The target is GldD, a bacterial lipoprotein involved in gliding motility. The site combines a stretch of strand, which offers backbone hydrogen bonds and nonpolar side chains, with a more polar helical surface beside it.

The target's sequence is: MRSLQSFLIGICFVGAFSSTSCERASIYPKPSAYFAHNFETPFFKTYENDFIRLPLNDRVQIKSSTKNSVEVYYPELKASLFLNYSPMELPLETLKLGMDRKLSEHNKKASAIVAFPYESPSENKKGVLYEIQGDAASAAQFYMSDGSSHFLSGALYFNTKPYYDSIYPSAQYIIRDVRTIMDQLEWKDAK

The binder, a nanobody, starts as: QVQLQESGGGLVMTGGSLRLSCAVSGRTSGILIYAWFRQAPGKEREFVSGMLWEGVLTYSADSVKDRFTISRDKTKNTVYLQMNSLKPEDTAVYYCAAARVGILSPKSSPRNFDYWGQGTQVTVSS

Predicted complex (target, then binder):
Amino acid sequence: MRSLQSFLIGICFVGAFSSTSCERASIYPKPSAYFAHNFETPFFKTYENDFIRLPLNDRVQIKSSTKNSVEVYYPELKASLFLNYSPMELPLETLKLGMDRKLSEHNKKASAIVAFPYESPSENKKGVLYEIQGDAASAAQFYMSDGSSHFLSGALYFNTKPYYDSIYPSAQYIIRDVRTIMDQLEWKDAK
Amino acid sequence: QVQLQESGGGLVMTGGSLRLSCAVSGRTSGILIYAWFRQAPGKEREFVSGMLWEGVLTYSADSVKDRFTISRDKTKNTVYLQMNSLKPEDTAVYYCAAARVGILSPKSSPRNFDYWGQGTQVTVSS
């Protein structure tokens, strides 16, 4: 009887720590509810070129494109996601270094960088998503590769920054789209 | 299993220099961030300097940013901390740390790091 109560009290004690997490989330004004309600749940349409297939938000515009690159414009957010495909005629380390130099040059004023590895060996995909916080030129950068043939990089830029609150919710909205892109990206073998 | 082993600590005079090394071994794939922390007697472990493994981007705590430089050598799987213009307040145990998912900032917390070395003592005498 007492050991079962002590076990249940132990579980409730662990649950109390979980409710402390909930209280912490509800006390601190982490989300801007005003801006969160302005962004609808996205619908995705397939974008495809000779090299890649990936989902894009149906509210974006293809502002410019070349054989290997596309500027994905979010008109309501005044932001562009630049996607660049490279066939791996250079070693992966050379391509990563090029992206890393761009990360360093454009983001010297960042207050923090959060790095998320992505890896799906069964889908021949690996990469990194960088979320860039603070007064930086770019809000996010990422790459994806199969390690041998394909390299896709992306960078998120805002055309205007009227004030901080409008930038953060918009950046988080697009970063969720980027995670969907990374998750559903398919390489095409039509070289 | 990632293993981190610090070396290069010791006794040095004020104004002197040391270079710490962190030998990295084991299963390192997916580790994106390496950092140095330090812990002085009676104090909390604090961030010193950190870097992305795959790039050149680094951050350092304000108290050391003009004196300490983090670097790495991929062929030796080693992370370094070059410490110049050492002061008595730099006396601490220095720890190497690593993270797969992590935050790199001048005020990174020890909670953001998954793997730790055993530490190397640095003593700066006046």

Numbering runs sequentially along each chain, without an antibody scheme. All structures and binding outcomes here are computed, and none is measured.

At the start, the binder's CDR3 pairs with the target strand, Gly102 bonding backbone to backbone with target Ala115 and Leu104 with target Ile113. Binder Leu32 and Leu52 supply nonpolar contacts, while binder Glu54 and Lys74 form salt bridges to target Lys96 and Glu93. Each trial alters the parent, meaning the best design so far, and is judged against it.

The first trial makes the swap Leu52Thr, and the predicted outcome is a steep decline in binding. In the parent, this CDR2 leucine rests against target Tyr130; the variant has no reliable docking arrangement. Threonine is shorter and more polar, so it probably covers the ring poorly.

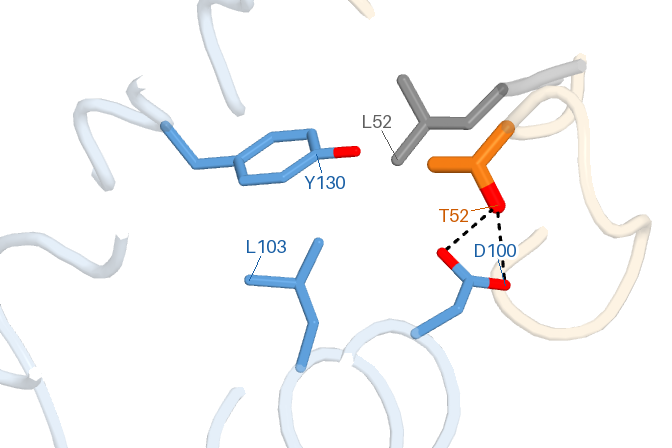
Leu52Thr near target Asp100, Leu103 and Tyr130, with the old side chain gray, the new one orange and target residues blue. Only one of the repeated predictions is pictured each time, with dashes for its possible hydrogen bonds; the text follows the consensus of the predictions, so the two can differ.

Leu52Pro yields a far looser binder in the model. The leucine's contact with target Tyr130 again gives way to an uncertain placement. Proline is nonpolar but short, and it constrains the backbone, which suggests that greasiness alone is insufficient here.

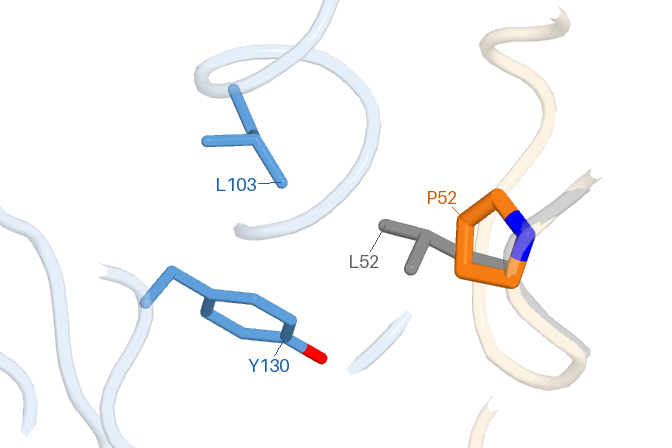
Leu52Pro laid onto the parent's pose, near target Leu103 and Tyr130.

Given Ile33Ala + Leu52Gly + Val101Pro + Ser109Asp, the binder is expected to bind much worse. No convincing complex forms. Removing the Leu52 side chain fits the earlier losses, but binder Val101, which lay against target Phe116 and Pro117, changes too, so the blame cannot be assigned.

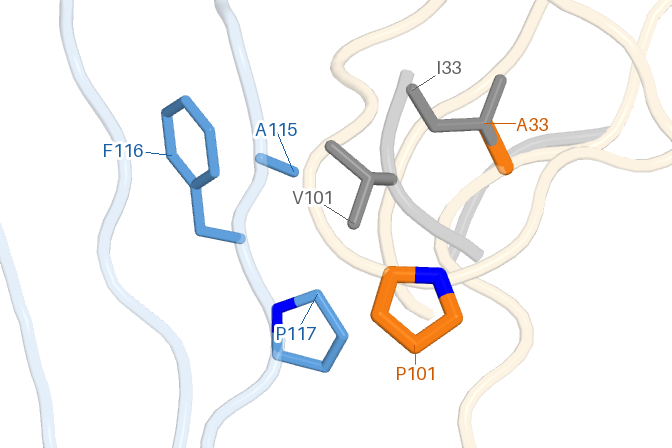
Val101Pro and Ile33Ala laid onto the parent's pose, near target Ala115, Phe116 and Pro117.

In the Gly30Ser + Gly55Lys + Tyr59Arg + Val101Phe variant, predicted recognition is far poorer. The parent's Tyr59 hydrogen-bonds to the backbone of target Ala110 and leans on Ile113, and its Gly55 grazes target Asp100. Added bulk or charge may disturb this fit, but without a dependable pose the cause stays open.

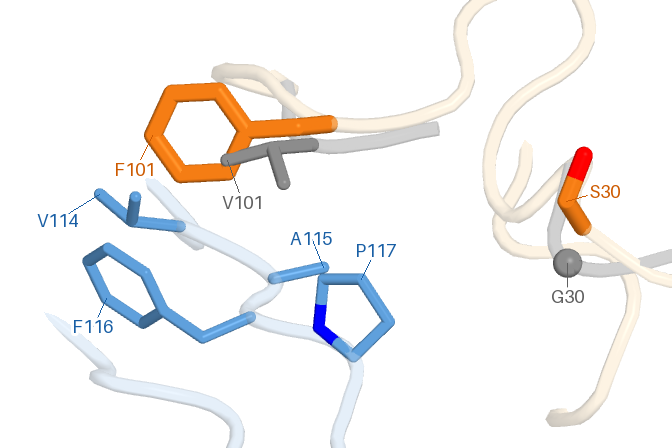
Val101Phe and Gly30Ser near target Val114 through Pro117.

With Val56Arg + Val101Ala, the modelled association improves. Binder Arg56 only brushes target Ser104, as the valine did, and Ala101 keeps target Pro117 while releasing Phe116. Elsewhere, binder Leu52 gains target Ile113, and Tyr59 gains target Ser111 and Ala112. CDR2 may be settling closer to the strand, though neither swap is tested alone. Both carry forward.

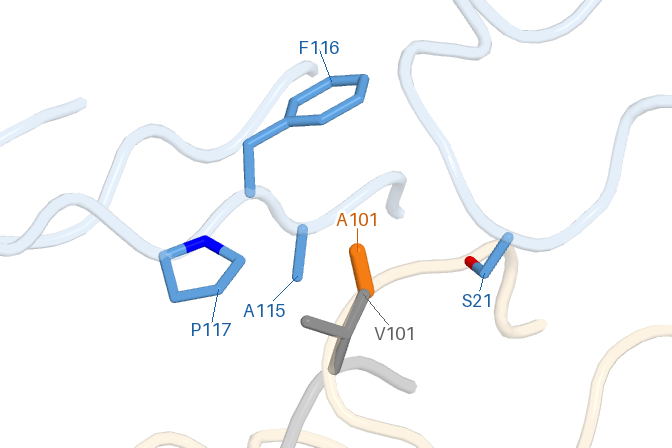
Val101Ala near target Ala115, Phe116 and Pro117.

The Ser109Pro variant's computed affinity is about the same as the parent's. Neither residue at this CDR3 position makes lasting contact with the target, and binder Leu32 loses its contact with target Phe116. The parent stays.

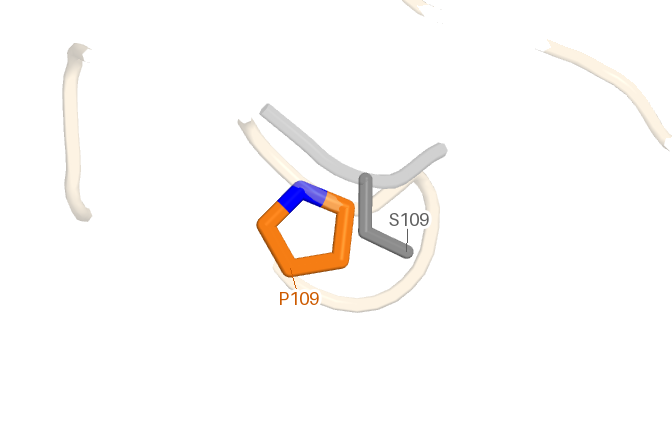
Ser109Pro, with no target residue close enough to be drawn.

The next change is Glu54Asn + Ala101Glu, and predicted binding falls sharply. No trustworthy pose emerges. Neutral asparagine cannot keep binder Glu54's salt bridge to target Lys96, a plausible cost even though it relieves a like-charge approach to target Glu93. The other swap puts a charge beside target Pro117, and this trial cannot separate the two.

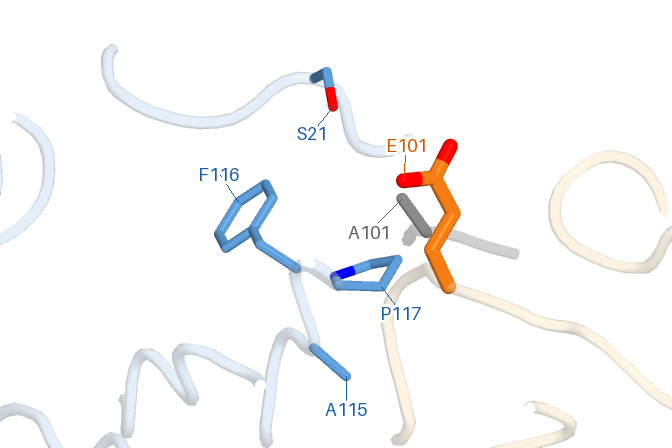
Ala101Glu near target Ala115, Phe116 and Pro117.

Gly55Asn + Ile103Thr + Ser105Glu + Asn112Pro gives a much weaker predicted binder. Binder Asn55 now lies against target Asp100, and Glu105 retains target Ala112, but Thr103 only skims target Val114, where isoleucine packed. Binder Leu52 and Leu57 both lose target Ile113. Thinner nonpolar cover of the strand may outweigh the gains, which include a hydrogen bond from binder Glu54 to target Tyr143.

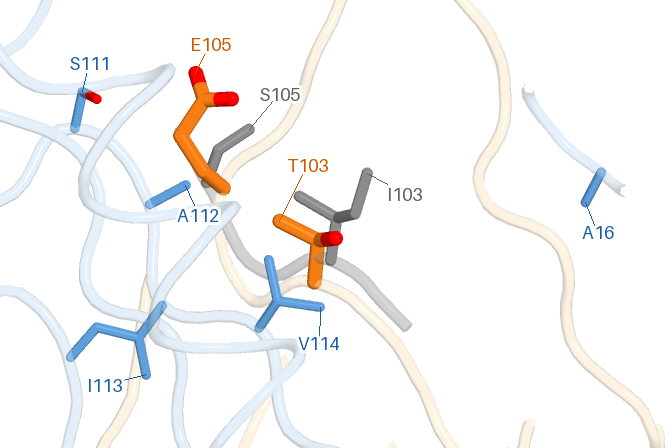
Ile103Thr and Ser105Glu near target Ser111 through Val114.

If the binder receives Gly30Ser + Leu57Thr + Ala101Glu + Asn112Gln, it is predicted to bind better. Binder Glu101 lies along target Phe116 and Pro117, presumably using its methylene groups, and Glu54 adds packing against target Lys96. Binder Thr57 touches target Ile113 more lightly than leucine did, while Ser30 and Gln112 make no persistent contact. No swap earns sole credit, but glutamate is evidently tolerated at 101, which casts suspicion on Glu54Asn in the earlier pair. All four carry forward.

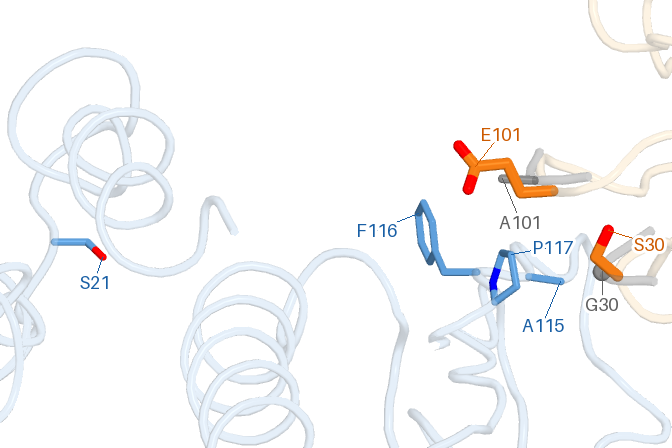
Ala101Glu and Gly30Ser near target Ala115, Phe116 and Pro117.

For Arg100Tyr + Leu104Phe, computed recognition is much poorer than in the parent, and docking is uncertain. Binder Arg100 had only grazed target Pro117, whereas Leu104 made a backbone bond to target Ile113. Phenylalanine could make that bond too, so either new ring may be hard to accommodate.

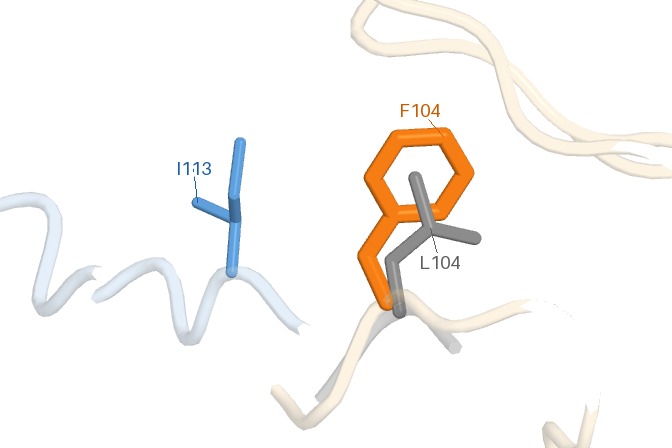
Leu104Phe near target Ile113.

With Leu52Gly + Thr57Leu + Glu101Val + Phe113Tyr, the predicted association deteriorates greatly, leaving no credible pose. Two swaps restore starting residues, and binder Phe113 had no regular target contact. Stripping Leu52 from target Tyr130 is therefore the likeliest cause, though it is not isolated.

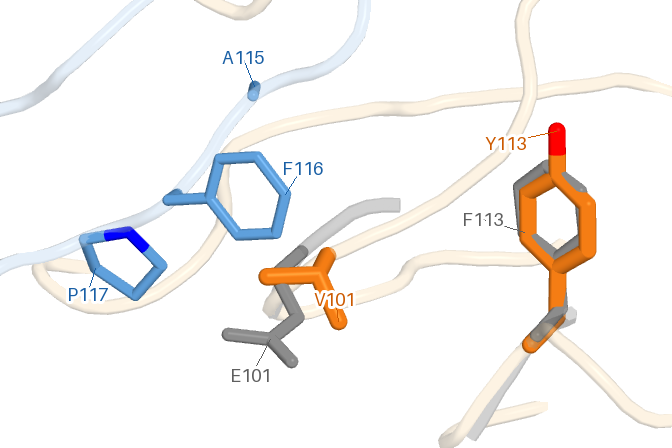
Glu101Val and Phe113Tyr laid onto the parent's pose, near target Ala115, Phe116 and Pro117.

The Gly102Ile variant's predicted affinity drops steeply. The parent's glycine bonds to the backbone of target Ala115, and this swap alone leaves the binder without a well-defined placement. Glycine permits close approach and unusual backbone angles, either of which a branched side chain could deny.

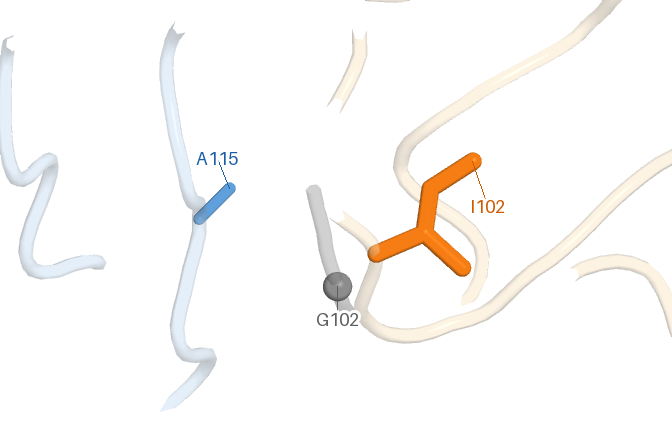
Gly102Ile near target Ala115.

Another trial introduces Gly55Gln + Arg56Tyr + Gly102Asp, and the modelled result is a large decline. No reliable complex appears. Replacing Gly102 again threatens the pairing with target Ala115, although binder Gly55, whose backbone bonds to target Asp100 in this parent, may matter as well.

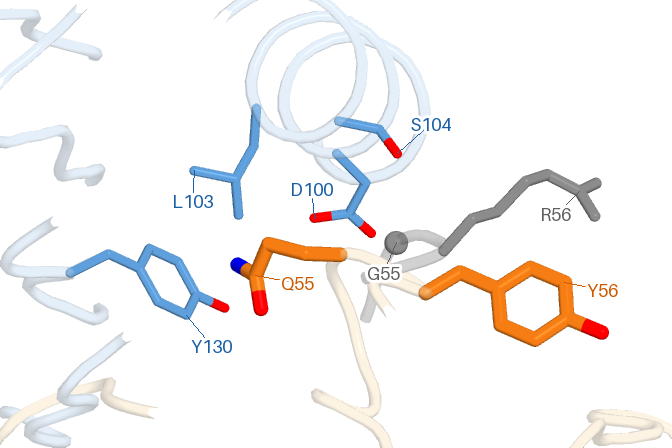
Gly55Gln and Arg56Tyr laid onto the parent's pose, near target Asp100, Leu103, Ser104 and Tyr130.

Gly55Ala + Thr57Val + Tyr59Asp yields a tighter binder by prediction. Binder Ala55 packs against target Asp100 in place of the backbone bond. Binder Val57, shaped like threonine but nonpolar, fits against target Leu103, Ser104 and Asn107. Asp59 gives up the tyrosine's strand contacts, yet binder Thr58 gains a backbone hydrogen bond to target Asn107 and Leu52 regains target Ile113. A closer fit to the helix appears to compensate, and the three swaps carry forward together.

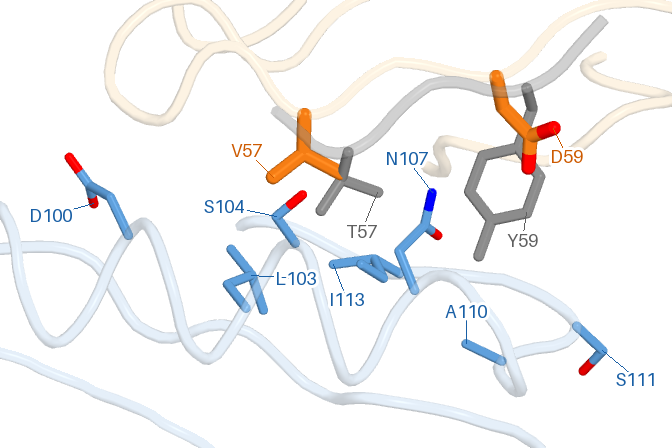
Thr57Val and Tyr59Asp near target Leu103, Ser104, Asn107, Ala110 and Ile113.

Given Leu32Asp + Glu54Trp, the binder will likely bind far worse, as the model finds no secure pose. Binder Leu32 had filled a nonpolar patch of target Ala115, Phe116, Pro117 and Val128, a poor home for a carboxylate. Tryptophan also forfeits Glu54's salt bridge to target Lys96 and its hydrogen bond to Tyr143. Either loss could suffice.

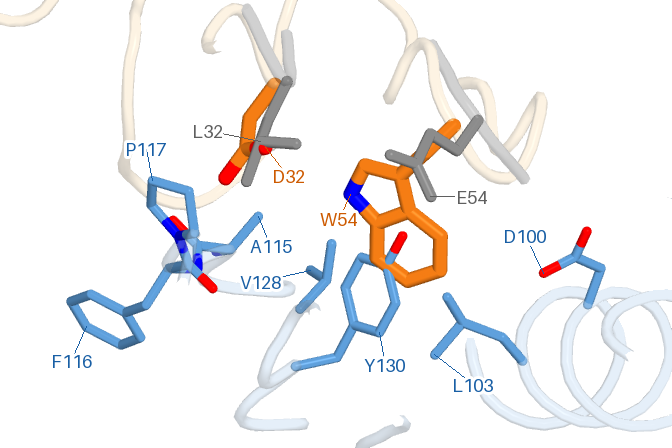
Glu54Trp and Leu32Asp laid onto the parent's pose, near target Asp100, Phe116, Pro117, Val128 and Tyr130.

In the Ser29Val + Glu54Leu + Asp59His + Glu101Phe variant, predicted recognition is poorer. The binder shifts on the target, and its Leu54 makes only glancing contacts where glutamate bonded to target Lys96 and Tyr143. Binder His59 gains a hydrogen bond to target Asn107, and Phe101 meets target Pro117 in place of Phe116. The lost polar anchor is a plausible cause, consistent with the other replacements at 54.

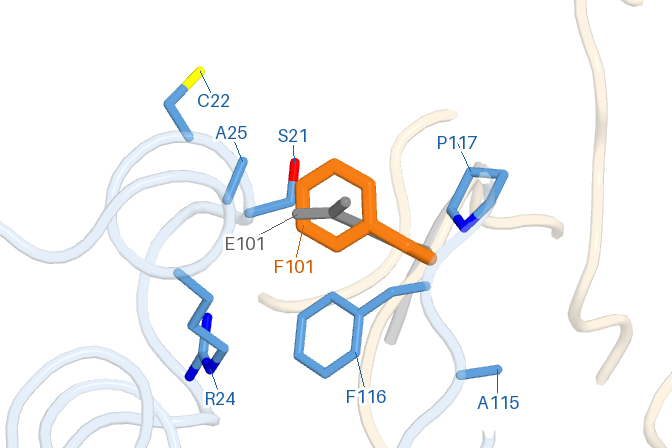
Glu101Phe with the old binder laid onto the new pose, near target Ala115, Phe116 and Pro117.

With Ser109Pro on the present parent, the computed association improves. The position still makes no sustained target contact, but binder Ile103 regains packing on target Ala112. Proline may steady CDR3, although the contacts do not explain why the same swap made no difference in an earlier parent. It is kept.

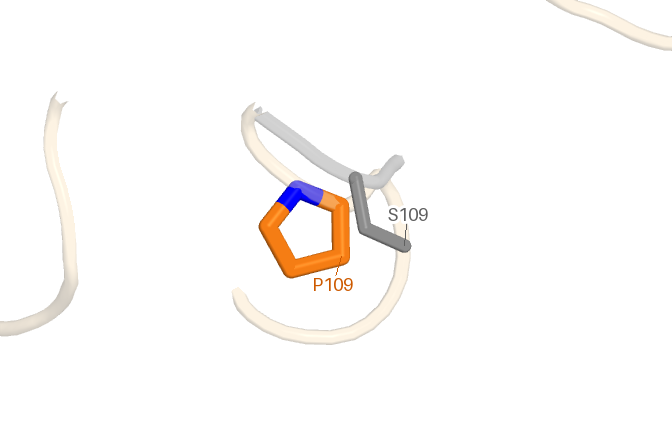
Ser109Pro, with no target residue near enough to appear.

This variant is the best overall, with a confidently modelled interface and far better predicted binding than the start. It carries Gly30Ser + Gly55Ala + Val56Arg + Leu57Val + Tyr59Asp + Val101Glu + Ser109Pro + Asn112Gln.

Its sequence is: QVQLQESGGGLVMTGGSLRLSCAVSGRTSSILIYAWFRQAPGKEREFVSGMLWEARVTDSADSVKDRFTISRDKTKNTVYLQMNSLKPEDTAVYYCAAAREGILSPKSPPRQFDYWGQGTQVTVSS

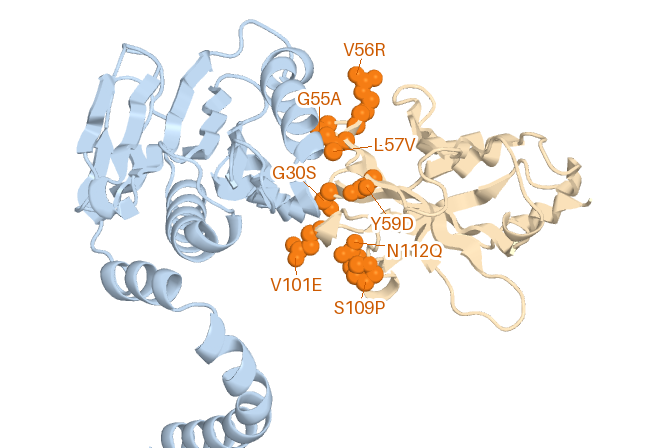
The final complex, with the target pale blue, the binder pale orange and side chains that differ from the start as orange spheres.

The predictions favor a binder that pairs its backbone with target Ile113 and Ala115, keeping glycine at binder position 102 and leucine at 104. Nonpolar side chains flank that pairing: binder Leu32 on the patch around target Phe116, Leu52 on target Tyr130 and Ile113, and Ile103 on target Ala112 and Val114. Along the helix, the models favor compact residues at binder 55 and 57, glutamate at 54 facing target Lys96, and the untested Lys74 facing target Glu93. Binder positions 59 and 101 accept more variety, and proline at 109 can help indirectly. The clearest things to avoid are shortening Leu52 and adding bulk at Gly102. Removing the charge at 54 or adding one at 32 also looks unfavorable, though that evidence comes only from combined swaps.